# Contacts of a helical minibinder on a response regulator domain

## The site and the starting design

A lone tyrosine is the most distinctive feature of this site: it is the only aromatic residue on a surface otherwise made mostly of aliphatic and acidic side chains. The target is a response regulatory domain-containing protein from Alphaproteobacteria, and the sequence shown may be one domain of it. Response regulators are signalling proteins typically switched by phosphorylation of an aspartate. The binder is a 94-residue, largely helical minibinder. Every structure and binding effect described here is computed, not measured, and may be mistaken.

Target sequence: MTLMPETIDHSGELSGKRIMLLEDEVLIAIDLAYAFEDAGAVAVTANSCDEALEEIEQGLPDAAVLDVNLGRGETCRPVAQKLRELGVPFFLHSGDFDRQGELINELGAKIIPKPTPAHRLVAAVVDLFDD

Starting binder sequence: SSIIIKRLKKLSDAQKLKLFNQIKNSGNEEAKEFIEKIEELAEEGKEDGELDKDLEEVVDEYFKRKGIENPRVIKLARELARVGVKGYKERKNQ

The tyrosine is the target's Y34. It shares a helix with V26, L27, I28, A29, I30, D31 and D38, while D24 and E25 sit in the loop just before. In the starting model, the binder's I5 and L8 rest against Y34, I23 and F63 cover L27, and L76 covers I30. Polar contacts frame this greasy center: the binder's K66 forms a salt bridge with E25, its R72 forms one with D38, and its N28 hydrogen-bonds to D24. This design is the first current lead.

## The greasy center: binder positions 8 and 63

Trial 1 makes one change, L8V, in a binder loop. It is predicted to bind about as tightly as the current lead, which stays in place. L8 touches the target's I30 and Y34, whereas V8 keeps only Y34. Elsewhere, the binder's Q22 gains contact with V26. The shorter side chain is still hydrophobic, which probably explains why so little is lost.

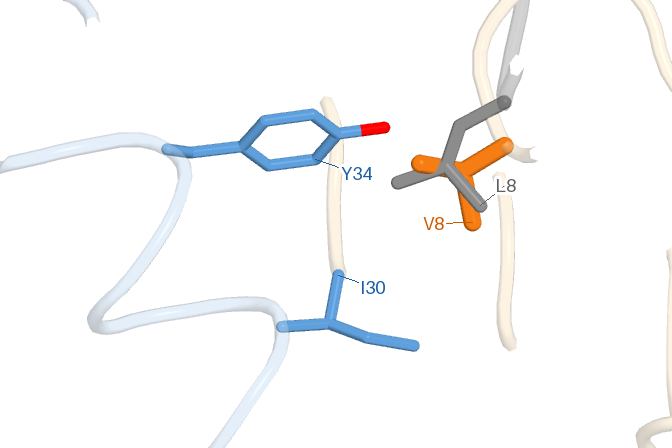
Close-up of L8V with the target's I30 and Y34; the old side chain is gray, the new one orange and the target's residues blue. The close-ups each come from a single predicted structure, whose polar contacts are dashed; the text follows the consensus of the predictions, so the two can differ.

Trial 2 tests F63Y, in the binder's third helix. No real difference in binding is predicted, and the current lead is kept. Both rings rest on the target's L27. Around them, N28 loses its hydrogen bond to D24, and L76 moves from I30 to L27. Tyrosine preserves the aromatic ring, and its added hydroxyl has no listed partner, so a neutral result seems reasonable.

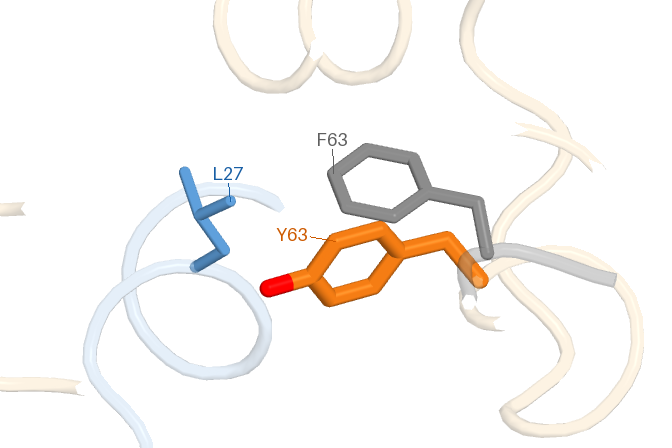
Close-up of F63Y with the target's L27.

## The binder's N-terminus and the loop facing D31

Trial 3 makes the change S2K near the start of the binder chain. It is expected to help, and the S2K design becomes the current lead. S2 has no steady contact with the target, while K2 forms a salt bridge with E55. The neighboring I3 also gains contact with A29 and T45, and V73 with I30. The likely reason is charge: a lysine suits a target helix that carries E51, E54 and E55.

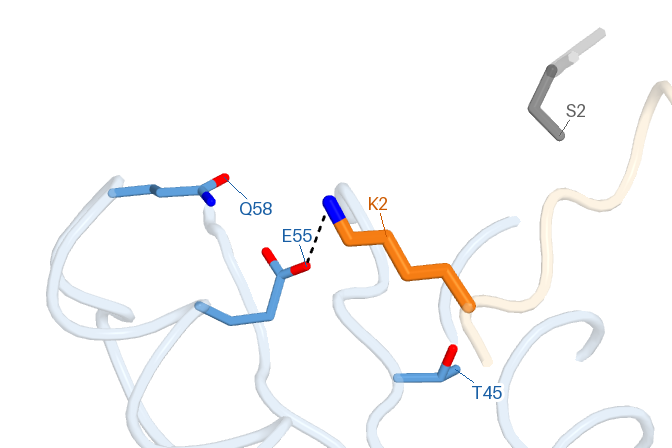
Close-up of S2K, the old binder laid onto the new pose, with the target's T45, E55 and Q58.

Trial 4 places N70H in the loop before the binder's fourth helix. It is predicted to bind far more weakly, so the current lead stays. Locally the change looks favorable: N70 only grazes D31 and Y34, while H70 rests on Y34 and hydrogen-bonds to D38. At the other end of the interface, however, S1 loses its backbone hydrogen bond to E51, and I3 comes away from A29 and I30. These losses may contribute, but the contacts do not fully explain so large a drop.

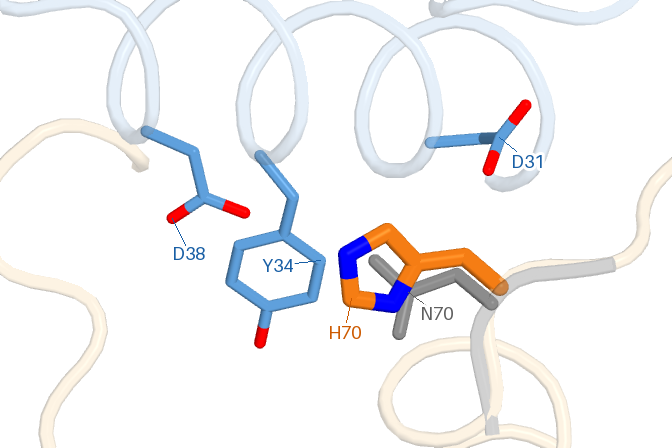
Close-up of N70H with the target's D31, Y34 and D38.

## Along the helix from V26 to D38

Trial 5 combines I23E/F34L/E69D. The set is expected to hurt badly, and the current lead is unchanged. I23, in the binder's first helix, covers V26 and L27. E23 instead lies against E25 and V26, with its side chain hydrogen-bonded to the backbone of V26. L34 and D69 lose the slight contacts that F34 and E69 had with L27 and P117. Putting a negative charge beside the target's acidic E25 is a plausible cause, though the changes were not tested apart.

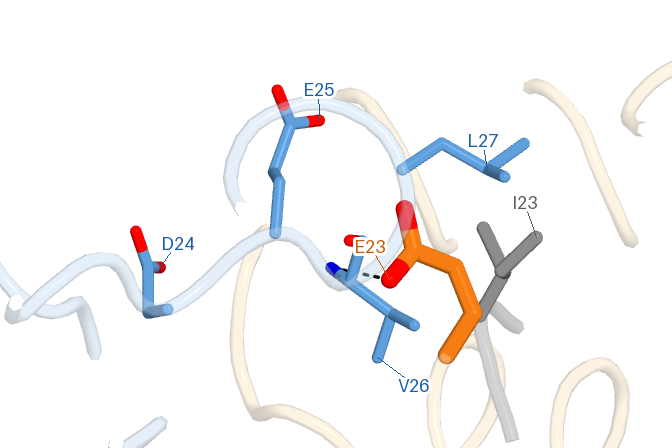
Close-up of I23E with the target's D24, E25, V26 and L27.

Trial 6 brings in three arginines, S26R/K66R/N70R. Much weaker binding is predicted, and the current lead holds. R26 forms a salt bridge with E51, and R70 forms one with D31 while resting on Y34 and A35. R66 keeps the salt bridge of K66 with E25 but gives up its contact with I28. S1 and I3 again lose contacts at the N-terminus. Opposite charges do meet here, so the listed contacts leave the size of the loss unexplained.

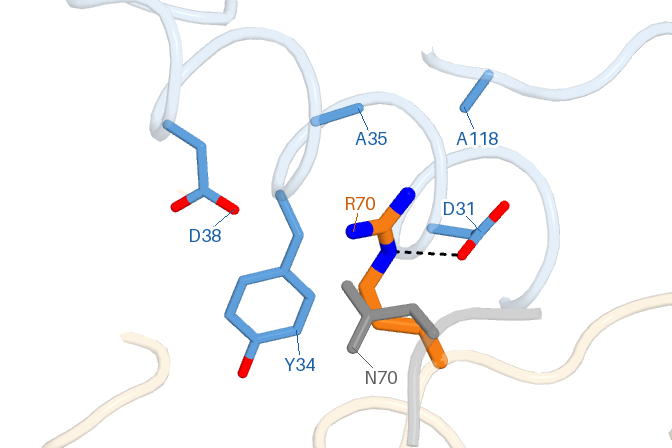
Close-up of N70R with the target's D31, Y34, A35, D38 and A118.

Trial 7 joins E69R/R72S/L76H. This variant is predicted to bind far more weakly than the current lead, which remains. The binder's R72, in its fourth helix, lies on Y34 and forms a salt bridge with D38; S72 does neither. H76 loses the contact of L76 with I30, while R69 settles on P117. Serine is too small and lacks the charge to replace arginine, which probably matters, but the shares of the three changes cannot be separated.

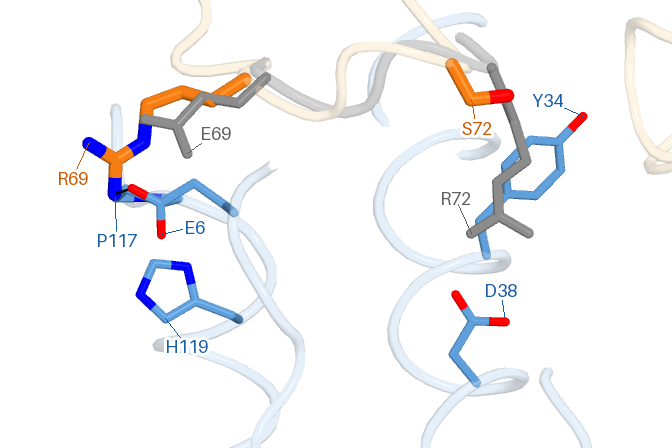
Close-up of E69R and R72S with the target's E6, Y34, D38, P117 and H119.

Trial 8 makes the changes G27N/Y62R/N70M. A severe loss of binding is expected, and the current lead carries on. Before the changes, G27 lies close to the target's G71 and R72, Y62 hydrogen-bonds to E25, and N70 brushes D31 and Y34. Afterward, the model does not place the new side chains reliably enough for their contacts to be read. No chemical reason can therefore be drawn from them.

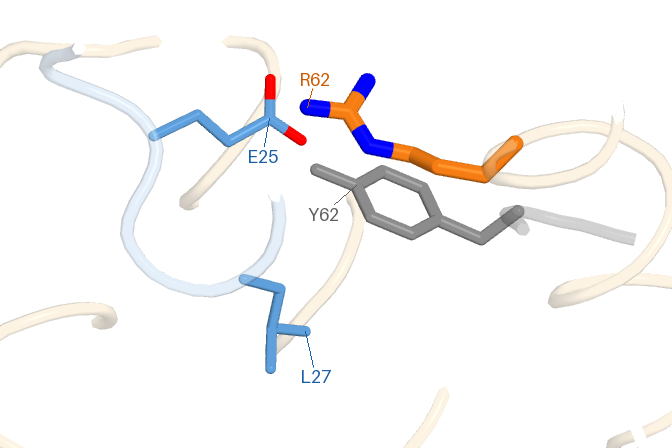
Close-up of Y62R, the variant laid onto the earlier design's pose, with the target's E25 and L27.

## From the N-terminal loop to the rim at E25

Trial 9 tests I5K/L76M/A77M. It is predicted to bind more weakly, and the current lead stays. I5 touches A33, Y34 and E37; K5 leaves them for a salt bridge with E55, while K2 loses its own salt bridge with that same glutamate. M76 and M77 keep the contacts of L76 with I30 and A77 with L27. One lysine seems to replace another at E55, at the cost of hydrophobic contact.

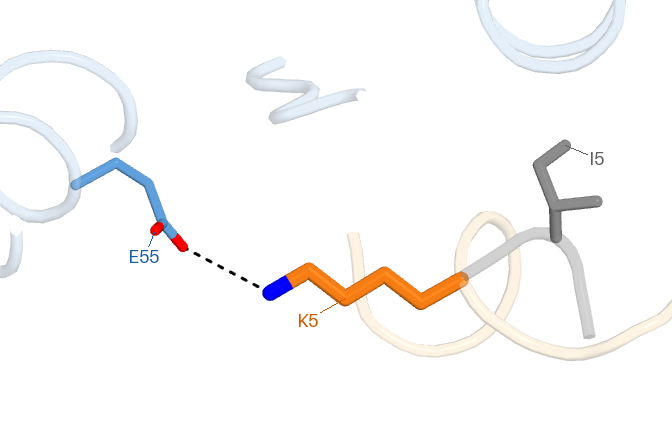
Close-up of I5K, the old binder laid onto the new pose, with the target's E55.

Trial 10 combines S1A/L8F/V73L. The combination is expected to hurt, so the current lead is retained. A1 lacks the backbone hydrogen bond that S1 makes to E51. F8 swaps I30 for Y34, and L73 keeps I30 and D31 but loses Y34. K2 also loses its salt bridge with E55. That lost charge pair may be part of the cause, but nothing here isolates any one change.

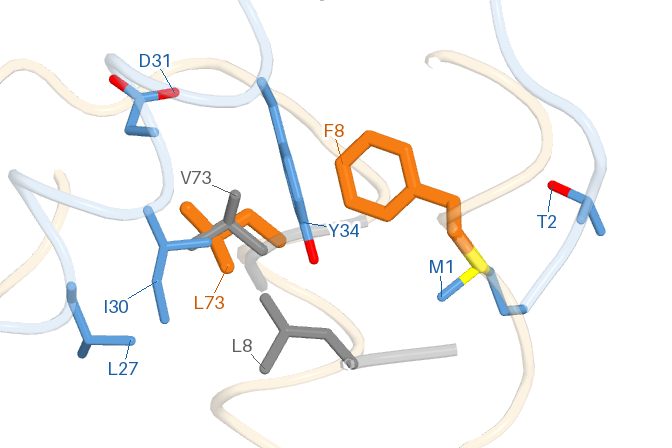
Close-up of V73L and L8F with the target's M1, T2, L27, I30, D31 and Y34.

Trial 11 applies N28D/R72M/A77L. Far weaker binding is predicted, and the current lead survives. N28, at the start of the binder's second helix, hydrogen-bonds to D24 and lies against E25; D28 instead brings a like charge close to E25. M72 loses both Y34 and the salt bridge with D38, while L77 still touches L27. Repulsion at E25 and the lost charge pair at D38 both fit the result, in unknown proportion.

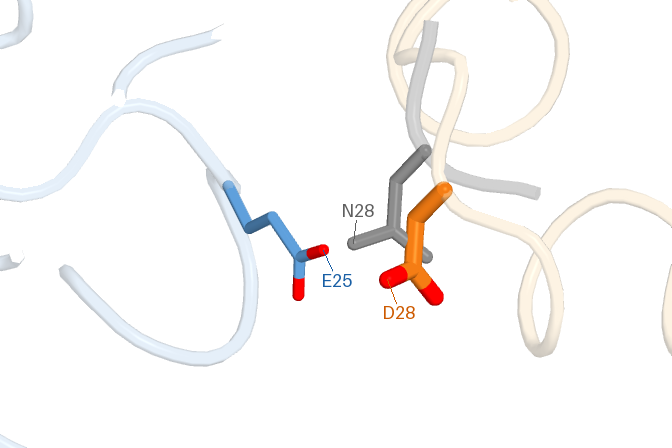
Close-up of N28D, the old binder laid onto the new pose, with the target's E25.

Trial 12 makes the changes S1L/I23M/N25W. It is predicted to bind more weakly than the current lead, which is kept. L1 has backbone hydrogen bonds to N47 and E51, M23 still covers V26 and L27, and W25 keeps the backbone hydrogen bond of N25 to the target's R72. The binder's K66 no longer rests on E25. With most contacts preserved, the model offers no clear reason for the loss.

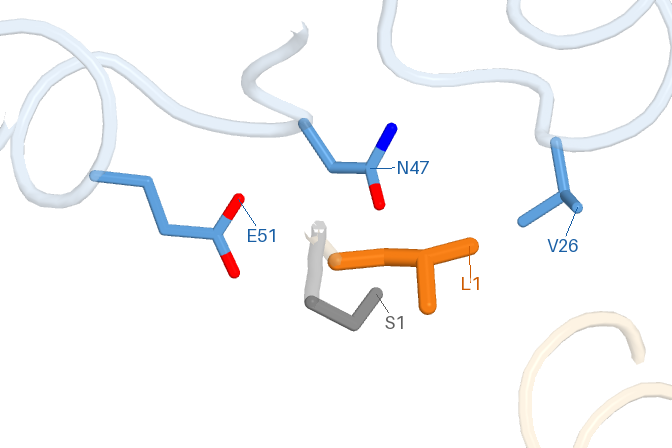
Close-up of S1L with the target's V26, N47 and E51.

Trial 13 joins I3Y/L19F/A31R. The variant is expected to hurt greatly, leaving the current lead as it was. I3 touches A29, I30 and T45 and has a backbone hydrogen bond to T45; Y3 has no steady contact with the target. F19 reaches V26, and R31 gains a salt bridge with E25. Tyrosine is bulkier and more polar than isoleucine, which may suit this spot poorly, but the changes came together.

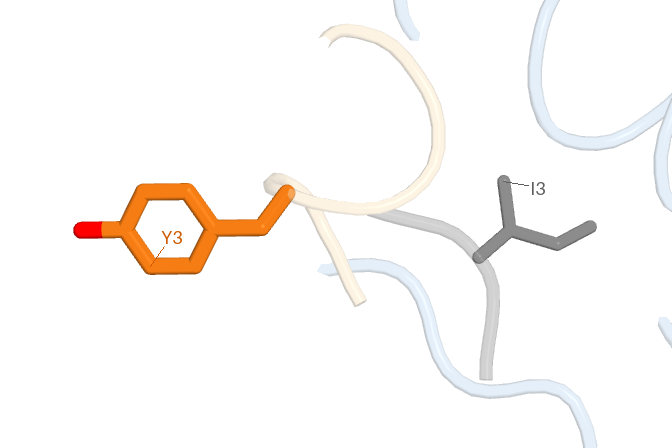
Close-up of I3Y, the old binder laid onto the new pose; no target residue is close enough to be drawn.

## The N-terminal loop, the third helix and the D24 loop

Trial 14 combines I5P/D52N/K66H. It is predicted to bind more tightly, and this design becomes the current lead. P5 gives up the contacts of I5, and position 52 has no steady contact before or after. H66 keeps I28 but loses the salt bridge with E25. Meanwhile S1 moves its backbone hydrogen bond from E51 to the backbone of T45, and K2 trades its salt bridge with E55 for a backbone hydrogen bond to E51. The rearranged N-terminus may be what helps, but no single change can be credited.

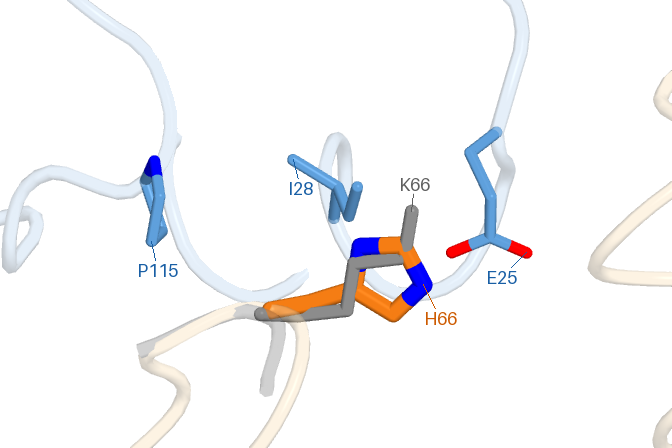
Close-up of K66H with the target's E25, I28 and P115.

Trial 15 makes the change R65K in the third helix. Binding is predicted to be essentially unchanged, and the current lead stays. Both side chains come only lightly near P115, though I4 loses its contact with V26. The positive charge is the same and the position is marginal, which fits a neutral outcome.

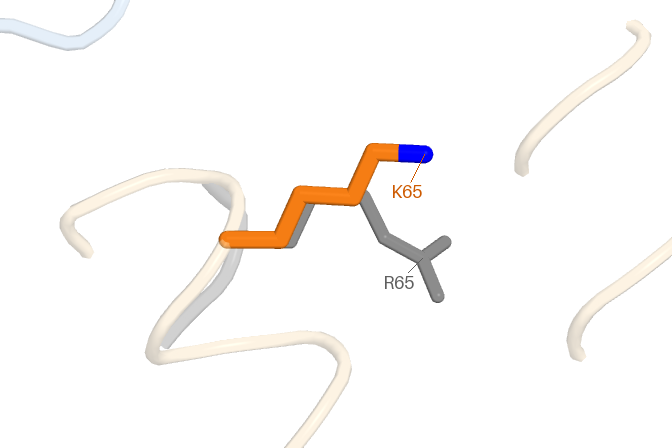
Close-up of R65K; no target residue is close enough to be drawn.

Trial 16 tests N28K/N70H/L76T. It is predicted to bind far more weakly, and the current lead stands. K28 forms salt bridges with E23, D24 and D67, but it also sits close to the target's K114, a like charge. H70 rests on Y34, and T76 loses the contact of L76 with I30. S1 and K2 lose contacts with T45 and E51. Threonine is smaller and more polar than leucine, a possible factor among several.

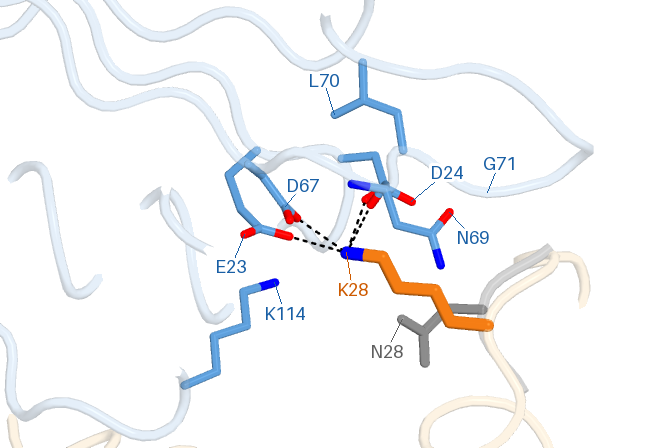
Close-up of N28K, the old binder laid onto the new pose, with the target's E23, D24, D67, N69, L70, G71 and K114.

## The resulting complex

The best design overall is the one from trial 14, which carries S2K/I5P/D52N/K66H. It is predicted to bind far more tightly than the starting design. In its model, K2 forms a salt bridge with E54, and I4 lies against V26, A29, I30 and T45.

Final binder sequence: SKIIPKRLKKLSDAQKLKLFNQIKNSGNEEAKEFIEKIEELAEEGKEDGELNKDLEEVVDEYFKRHGIENPRVIKLARELARVGVKGYKERKNQ

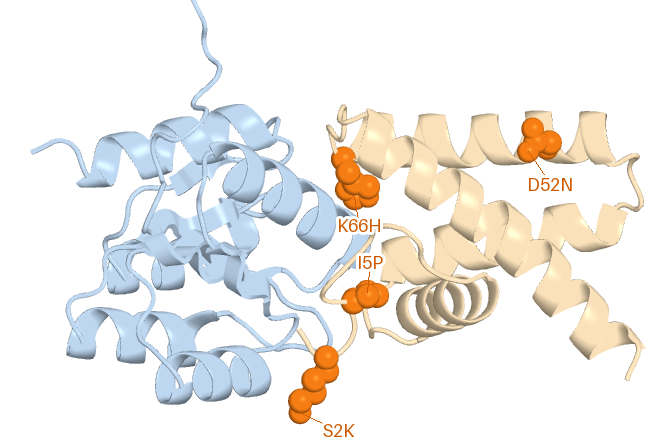
The whole final complex, with the target pale blue, the binder pale orange and the side chains that differ from the start shown as orange spheres.

## What this target wants from a binder

The predictions favor a hydrophobic center with well-placed polar contacts around it. Binder positions 8, 23, 63 and 76 face V26, L27, I30 and Y34, and call for greasy side chains. Valine at 8 and tyrosine at 63 are tolerated when tested alone. Polar replacements at 76 and a glutamate at 23 appear only in variants with large predicted losses, always alongside other changes.

At position 2, lysine is the clearest gain, because it was tested alone and faces an acidic helix. Arginine at 72 pairs with D38 and is best kept, since both variants lacking it fare badly, though neither isolates it. Position 66 does not need a positive charge: histidine there belongs to the best design.

Asparagine is the safest choice at 70. Histidine alone is predicted to be very costly, and the other replacements tried there sit in poor combinations. Asparagine also looks best at 28, where neither aspartate nor lysine does well in company.

Two things are worth avoiding. One is new negative charge near D24 and E25. The other is the assumption that any added positive charge will help, because several variants gain salt bridges and are still predicted to bind much more weakly. Contacts at the N-terminus often shift when distant residues change, so a new local contact should be weighed against the whole interface.